# Mutations in an antibody Fv against a Bacteroidota T9SS type A sorting domain-containing protein

Target sequence: MANPLNQIKVFPNPATDVLNVDLGPSVSSEFTIQLISLQGSILGEWKIIGNRKQIFLPSSVTNGIYFVALRSKDHTFYHKVIITH

Starting Fv: VH: DVQLQESGPSLVKPSQTLSLTCSVTGDSVSSGDWSWIRKFPGNRLEYMGYVFYDGGTFYNPSLKSRISITRDTSKNQYYLDLNSVTTEDTATYYCANQLAGYWGQGTLVTVSA VL: DIVLTQSPATLSVTPGNSVSLSCRASQSVRSFLHWYQQKSHESPRLLIKYADTRASGIPSRFRGRGRGTRFRLSINSVETEDFGMYFCQQDYQILHTFGGGTKLEIK

The two are predicted to dock like this:
């Protein structure tokens, strides 16, 4: 599946301490997931193999707006997430 | 094929707002990530900011209080507003898609009294 | 910010000879490093994505390599249409940055 708007889900949003990334049923590519601060700093980086990953948010993540980058060799997608504890 | 075209003024006075439009054909502004990039005299390129497919925005921190990027999906356009310009904002402004595979032609904007 | 340093600033070459352009990152960008060409009065053109993958329509004489902090763009048998500016760009961080460029000019 090549249409990221219909297949990729990042939830819950708002999130508290866990963030789920679902790439959809047809994805078999390796993706890198980055949690990014509003200022652009990379706060964490994870690899997803298969189509789903649960991310335990680092303790340094405070309330606010963040970005999740979903990176493969062919694509990069950014998704706004809101963290509230 | 995707095509992008910048439009807007070529001359802006200091302290005013620089406003540019990018018209996109061959793709929807709501289905991709879109950026503004500028090239200063002397060949320095700078990403200014992005509007993402979900409507989120990211701005270069060096511009954060002066920049706004918006879009109008019904017109298939996205926009740059840069407030309080100075002569240091003189540059060629480009719109581009994510990973900059498609660029507009560029529009030179001169900031001068 | 990740700073990309390109060298040399200017590279003079006779058509038919081969050249190699350097890009060094201030911190690792893994493979998230791309190369652009910009000729006078034209928009930048993507040449190489993700360090080593040619963009669509780019001739095979353009080759990229590198990972981490050190990257090179090679042009085998330079042709007259290859003269112009070459920029590296990273998108490892959300704040994308460009190198200062290498001017490729006729010797």
């Amino acid at each position: 599946m090549a249409n990221p708007l219909n297949q990729i889900k990042v939830f819950p949003n708002p999130a508290t301490d866990v963030l789920n990334v679902d790439l959809g049923p047809s994805v078999s590519s390796e993706f890198t997931i980055q949690l990014i601060s509003l200022q652009g700093s990379i706060l964490g980086e994870w690899k997803i193999i298969g189509n789903r990953k649960q991310i335990f948010l680092p303790s340094s993540v405070t309330n606010g707006i963040y970005f999740v980058a979903l990176r493969s060799k062919d694509h990069t997608f950014y998704h706004k997430v809101i963290i509230t504890h | 094929d995707v095509q992008l075209q910048e439009s807007g003024p070529s001359l802006v006075k200091p302290s005013q707002t620089l406003s540019l439009t990018c018209s996109v054909t061959g793709d929807s502004v709501s289905s991709g990530d879109w950026s503004w990039i500028r090239k200063f005299p002397g060949n320095r390129l700078e990403y200014m900011g992005y509007v993402f497919y979900d409507g989120g925005t990211f701005y270069n921190p060096s511009l954060k209080s002066r920049i706004s990027i918006t879009r109008d999906t019904s017109k298939n356009q996205y926009y740059l507003d840069l407030n309080s310009v100075t002569t240091e904002d003189t540059a060629t402004y480009y719109c581009a898609n994510q990973l900059a595979g498609y660029w507009g032609q560029g529009t030179l904007v001169t900031v001068s009294a | 910010d990740i700073v990309l340093t390109q060298s040399p600033a200017t590279l003079s070459v006779t058509p038919g000879n081969s050249v190699s352009l350097s890009c060094r990152a201030s911190q690792s960008v893994r493979s998230f490093l791309h190369w652009y060409q910009q000729k006078s009065h034209e928009s930048p053109r993507l040449l190489i994505k993700y360090a080593d993958t040619r963009a669509s329509g780019i001739p095979s004489r353009f080759r990229g390599r590198g990972r981490g902090t050190r990257f090179r763009l090679s042009i085998n048998s330079v042709e007259t249409e290859d003269f112009g500016m070459y920029f590296c760009q990273q998108d490892y961080q959300i704040l994308h940055t460009f190198g200062g460029g290498t001017k490729l000019e006729i010797k």

The site combined a hydrophobic patch on the target (I36, F67, Y78) with charged side chains (E45, R71, K73, D74). In the starting Fv, VH F52, VH F58 and VL I94 covered the patch, while VL R30 and VL D91 formed salt bridges with E45 and R71, respectively.

Numbering is sequential along each chain, and residues without a VH or VL prefix belong to the target. All structures and binding effects described here were computed, not measured.

## VH S30->V/VH F58->T/VL D91->E

With these mutations, binding was expected to fall sharply relative to the starting Fv. No reliable complex emerged. VH F58 had rested against G40 and F67, VL D91 had paired with R71, and VH S30 had lacked stable contacts. Losing the aromatic ring was a plausible cause, but was not tested alone.

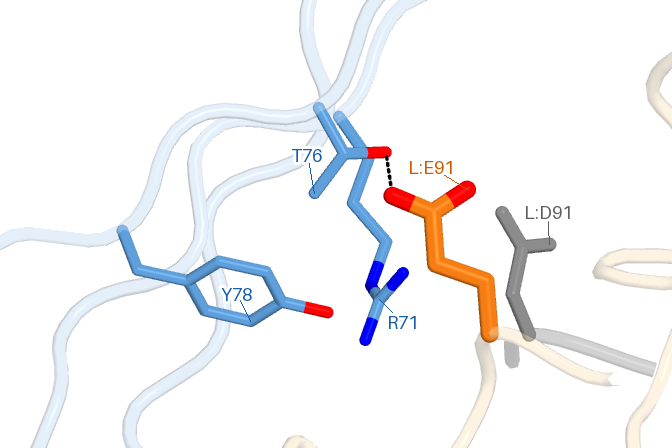
VL D91->E beside R71, T76 and Y78, with the old side chain gray, the new one orange and target residues blue. Throughout, dashed lines are the polar contacts of just the one model drawn; the text goes by what most predictions agree on, which may be fewer bonds.

## VH S30->T/VH Y53->H/VL F32->Y

This variant was a predicted winner and became the current lead. In CDR-H2, VH H53 preserved the tyrosine's hydrogen bond to H79, added one to the Y78 backbone and packed against L5 and H79. The compact, polar imidazole may have fitted better, although credit could not be assigned. VL Y32 still lay against R71, and VH T30 made no lasting contact. Elsewhere, VH S31 and VH D33 gained hydrogen bonds, while VL Y92 lost some.

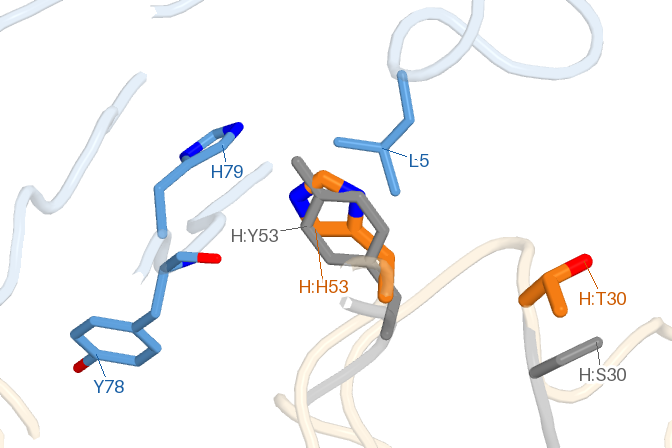
VH Y53->H and VH S30->T with L5, Y78 and H79.

## VH F52->L/VH Q98->S/VL D91->L

In modelled binding, this combination was inferior to the current lead. VH L52 still reached F67 and Y78 but no longer H79, and VH S98 lost a marginal contact with T76. Uncharged VL L91 kept the backbone hydrogen bond to R71 without the salt bridge. These losses could not be weighed separately.

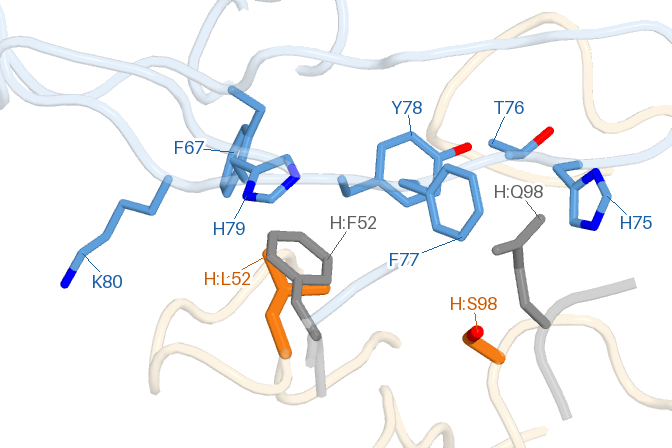
VH F52->L and VH Q98->S with F67, T76, Y78 and H79.

## VH T57->I

After this mutation, the Fv was predicted to hold the target more tightly, and the variant became the current lead. Both side chains merely grazed F67, so direct contacts did not explain the gain. Isoleucine may have steadied CDR-H2, since neighbouring VH F58 regained contact with G40. VL Y92 also recovered its hydrogen bond to E45, while those from VH S31 and VH D33 disappeared.

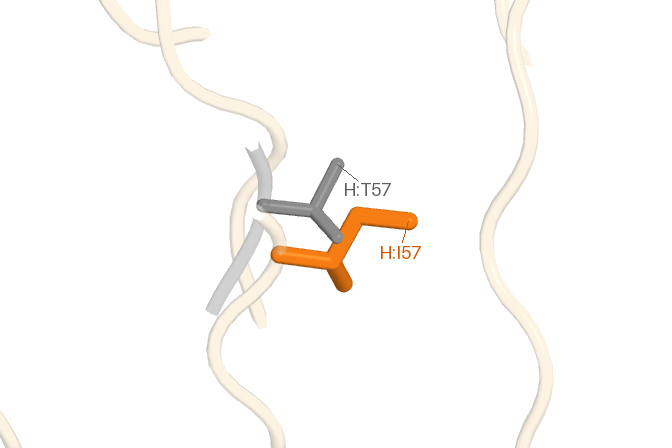
VH T57->I, with no target residue near enough to be drawn.

## VL I94->Y

The predicted outcome was much looser binding than the current lead, with no dependable pose. From CDR-L3, the isoleucine had nestled among I36, G40, F67 and Y78. A longer ring bearing a hydroxyl probably could not fit this hydrophobic patch.

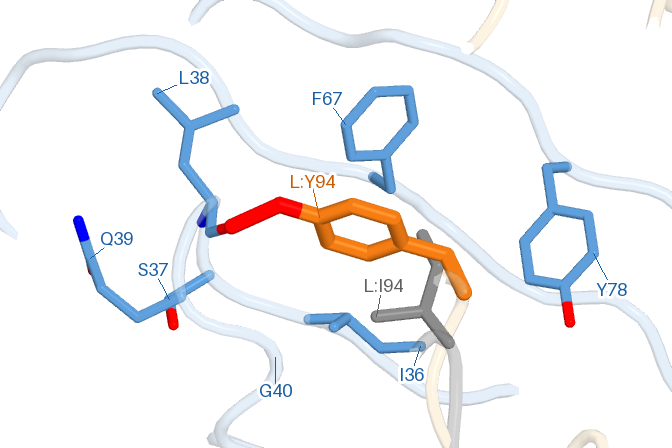
VL I94->Y among I36, G40, F67 and Y78.

## VL Y32->F/VL H96->K

Binding was expected to stay level with the current lead, which was retained. VL F32 packed against R71 as tyrosine had, suggesting that the hydroxyl was dispensable. VL K96 lost the histidine's hydrogen bond to Y78, while VL R30 gained one to T32.

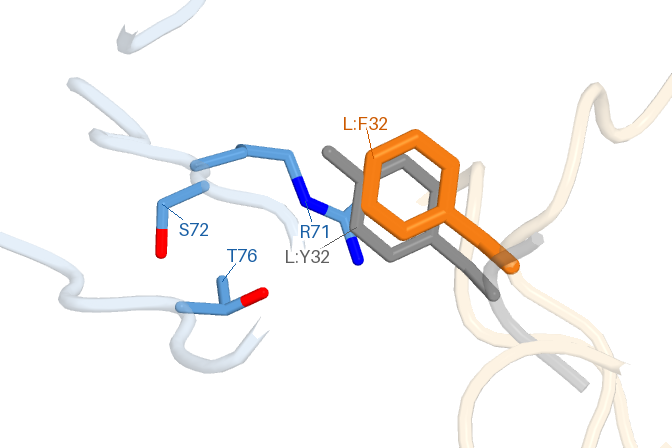
VL Y32->F beside R71, S72 and T76.

## VL D91->E

This mutation was predicted to be neutral and was not kept. The longer acid preserved both interactions with R71 and added a hydrogen bond to T76. VL Y50 also bonded to the T76 backbone, but VL H96 released Y78. Glutamate alone was therefore unlikely to explain the first variant's collapse.

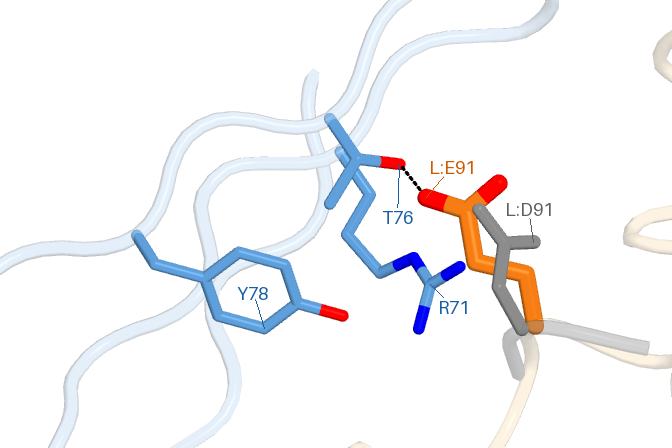
VL D91->E with R71, T76 and Y78.

## VH G56->S

Serine here made the Fv a weaker predicted binder than the current lead. It packed against K80, which glycine had only brushed, so lost contacts were not the explanation. CDR-H2 may have needed a backbone conformation that favours glycine.

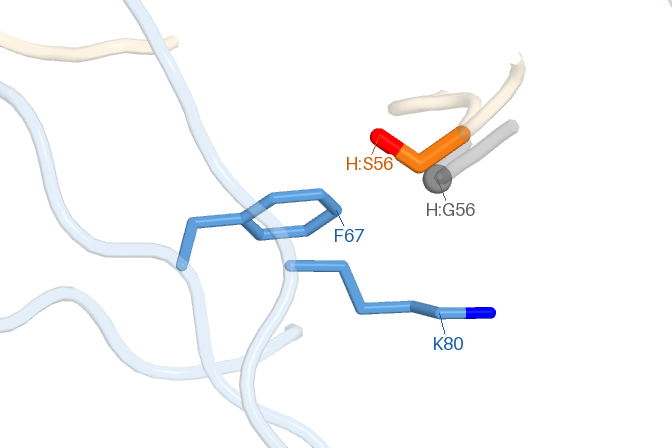
VH G56->S near F67 and K80.

## VH D33->Y/VH Q98->N

With this pair, the modelled grip tightened, and the variant became the current lead. In CDR-H1, VH Y33 packed against Y78, which aspartate had scarcely reached. Neither amide at VH 98 contacted the target steadily. Replacing a charge with a ring beside the hydrophobic patch was the likelier contributor, though it was not isolated.

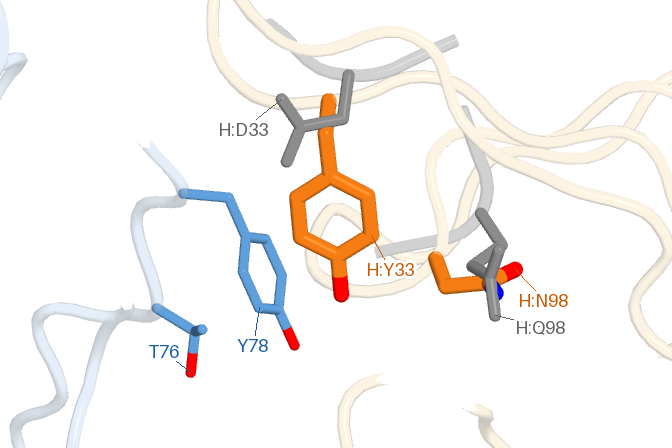
VH D33->Y and VH Q98->N near T76 and Y78.

## VH G32->T/VH Y33->L/VL H96->V

Predicted binding was far looser than that of the current lead. VH L33 still touched Y78, but VH T32 lost glycine's faint contact with L5. Hydrogen bonds to Y78 vanished from both VL 96 and VH H53. Because the former bond had been lost harmlessly before, a disturbed CDR-H1 seemed the more plausible cause.

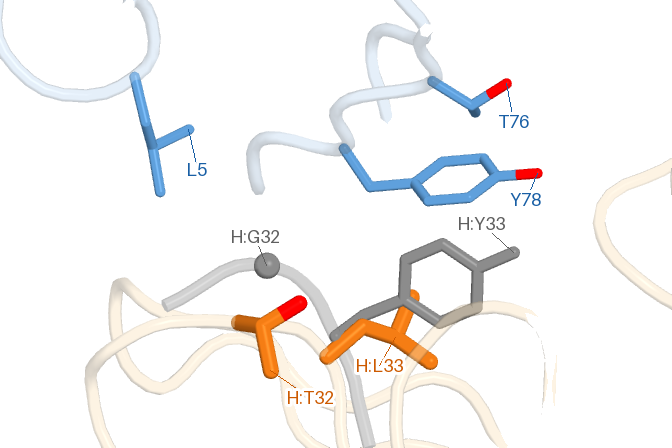
VH Y33->L and VH G32->T with L5, T76 and Y78.

## VH F58->I/VL R30->K/VL Y32->F

Binding was expected to drop steeply from the current lead, and no credible pose remained. The original residues had contacted G40 and F67, E45, and R71, respectively. Phenylalanine had been tolerated at VL 32, whereas both variants lacking VH F58 lost their pose. This implicated the VH ring without excluding a role for VL R30.

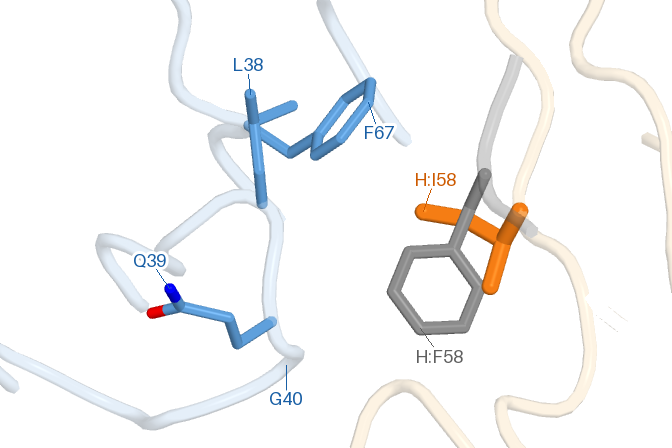
VH F58->I near L38, Q39, G40 and F67.

## VH S31->V/VH L99->A/VL D91->Y

This variant was a predicted draw, leaving the current lead in place. Neither VH V31 nor VH A99 engaged the target, and their predecessors had contributed little. VL Y91 retained the backbone hydrogen bond to R71 but lost the salt bridge, and contacts with L5, D74 and Y78 lapsed elsewhere. The salt bridge thus appeared nonessential, at least in this combination.

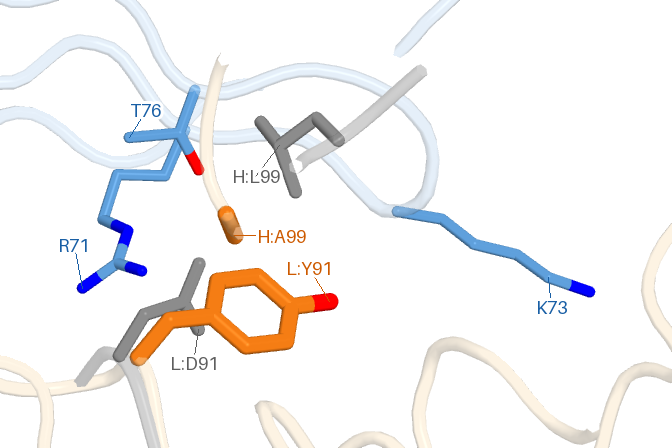
VL D91->Y and VH L99->A with R71, K73 and T76.

## VH F52->Y

In computed binding, this mutation left the Fv far inferior to the current lead. The complex could no longer be modelled confidently. Phenylalanine had packed against F67 and Y78, and leucine had preserved those contacts, suggesting that the added hydroxyl clashed or was buried without a partner.

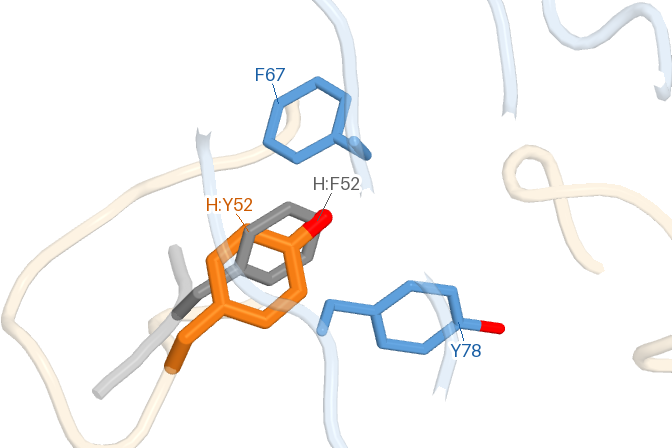
VH F52->Y beside F67 and Y78.

## VL L33->F/VL K49->R/VL Y50->F

After these mutations, the Fv was expected to bind more tightly, and the variant became the current lead. Unlike the lysine, framework residue VL R49 reached the target, forming a salt bridge with D74 and a hydrogen bond to the K73 backbone. VL F50 stayed against K73 but left D74, VL 33 remained out of contact, and VH Y33 gained packing on T76. The guanidinium's reach offered a plausible, unisolated explanation.

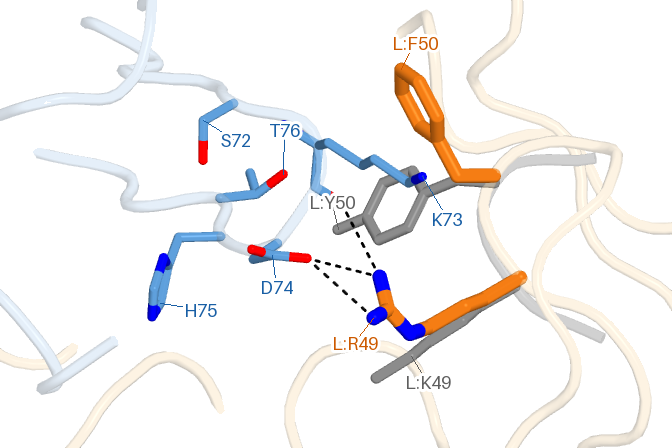
VL Y50->F and VL K49->R near K73, D74 and T76.

## VH D54->E/VL F50->Y/VL Y92->W

The prediction was much weaker binding than the current lead. VH E54 lost aspartate's hydrogen bond to the K80 backbone, and adjacent VH H53 lost its bonds to Y78 and H79. VL W92 kept contacts with I42 and R71 but not the bonds to Q34 and E45. VL Y50 regained contact with D74. Either larger side chain could have disrupted the polar network.

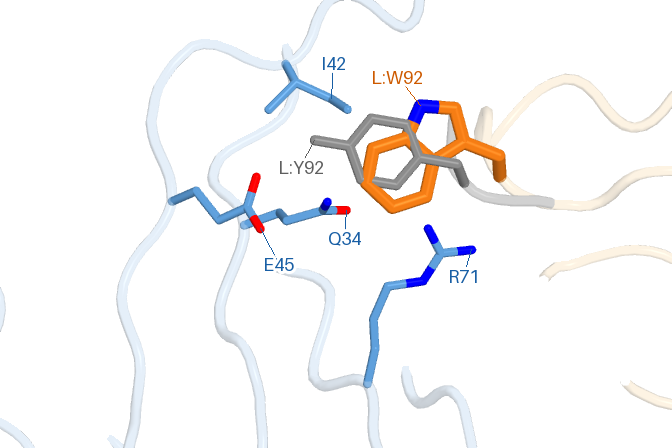
VL Y92->W with Q34, I42, E45 and R71.

## Final design

The best design carried VH S30->T/D33->Y/Y53->H/T57->I/Q98->N and VL F32->Y/L33->F/K49->R/Y50->F. It had a confidently modelled interface and was predicted to bind far better than the starting Fv.

Final Fv: VH: DVQLQESGPSLVKPSQTLSLTCSVTGDSVTSGYWSWIRKFPGNRLEYMGYVFHDGGIFYNPSLKSRISITRDTSKNQYYLDLNSVTTEDTATYYCANNLAGYWGQGTLVTVSA VL: DIVLTQSPATLSVTPGNSVSLSCRASQSVRSYFHWYQQKSHESPRLLIRFADTRASGIPSRFRGRGRGTRFRLSINSVETEDFGMYFCQQDYQILHTFGGGTKLEIK

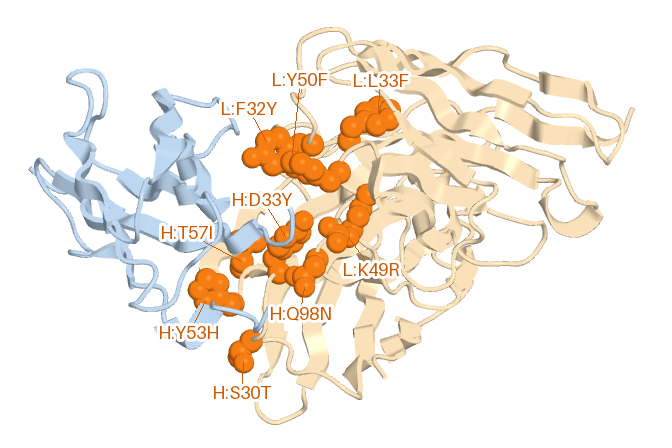
The final complex, with the target pale blue, the Fv pale orange and mutated side chains as orange spheres.

## What the predictions favoured

The predictions favoured closely fitted hydrophobic cover over I36, G40, F67 and Y78, supplied by VH F52, VH F58 and VL I94, with aromatic VH Y33 alongside. Around this core, they favoured compact hydrogen-bonding residues, VH H53 and VH D54, against Y78 to K80. Arginines at VL 30 and VL 49 complemented E45 and D74, VL Y92 bridged Q34, E45 and R71, and a ring at VL 32 lay against R71. Isoleucine was preferred at VH 57, whereas VL 91 and VL 96 allowed some variation.

The clearest mutations to avoid were tyrosine at VH 52 or VL 94 and, less severely, serine at VH 56. Replacing VH F58, altering VH G32 and VH Y33, or enlarging VH D54 and VL Y92 also looked unfavourable, though only on evidence from combined mutations.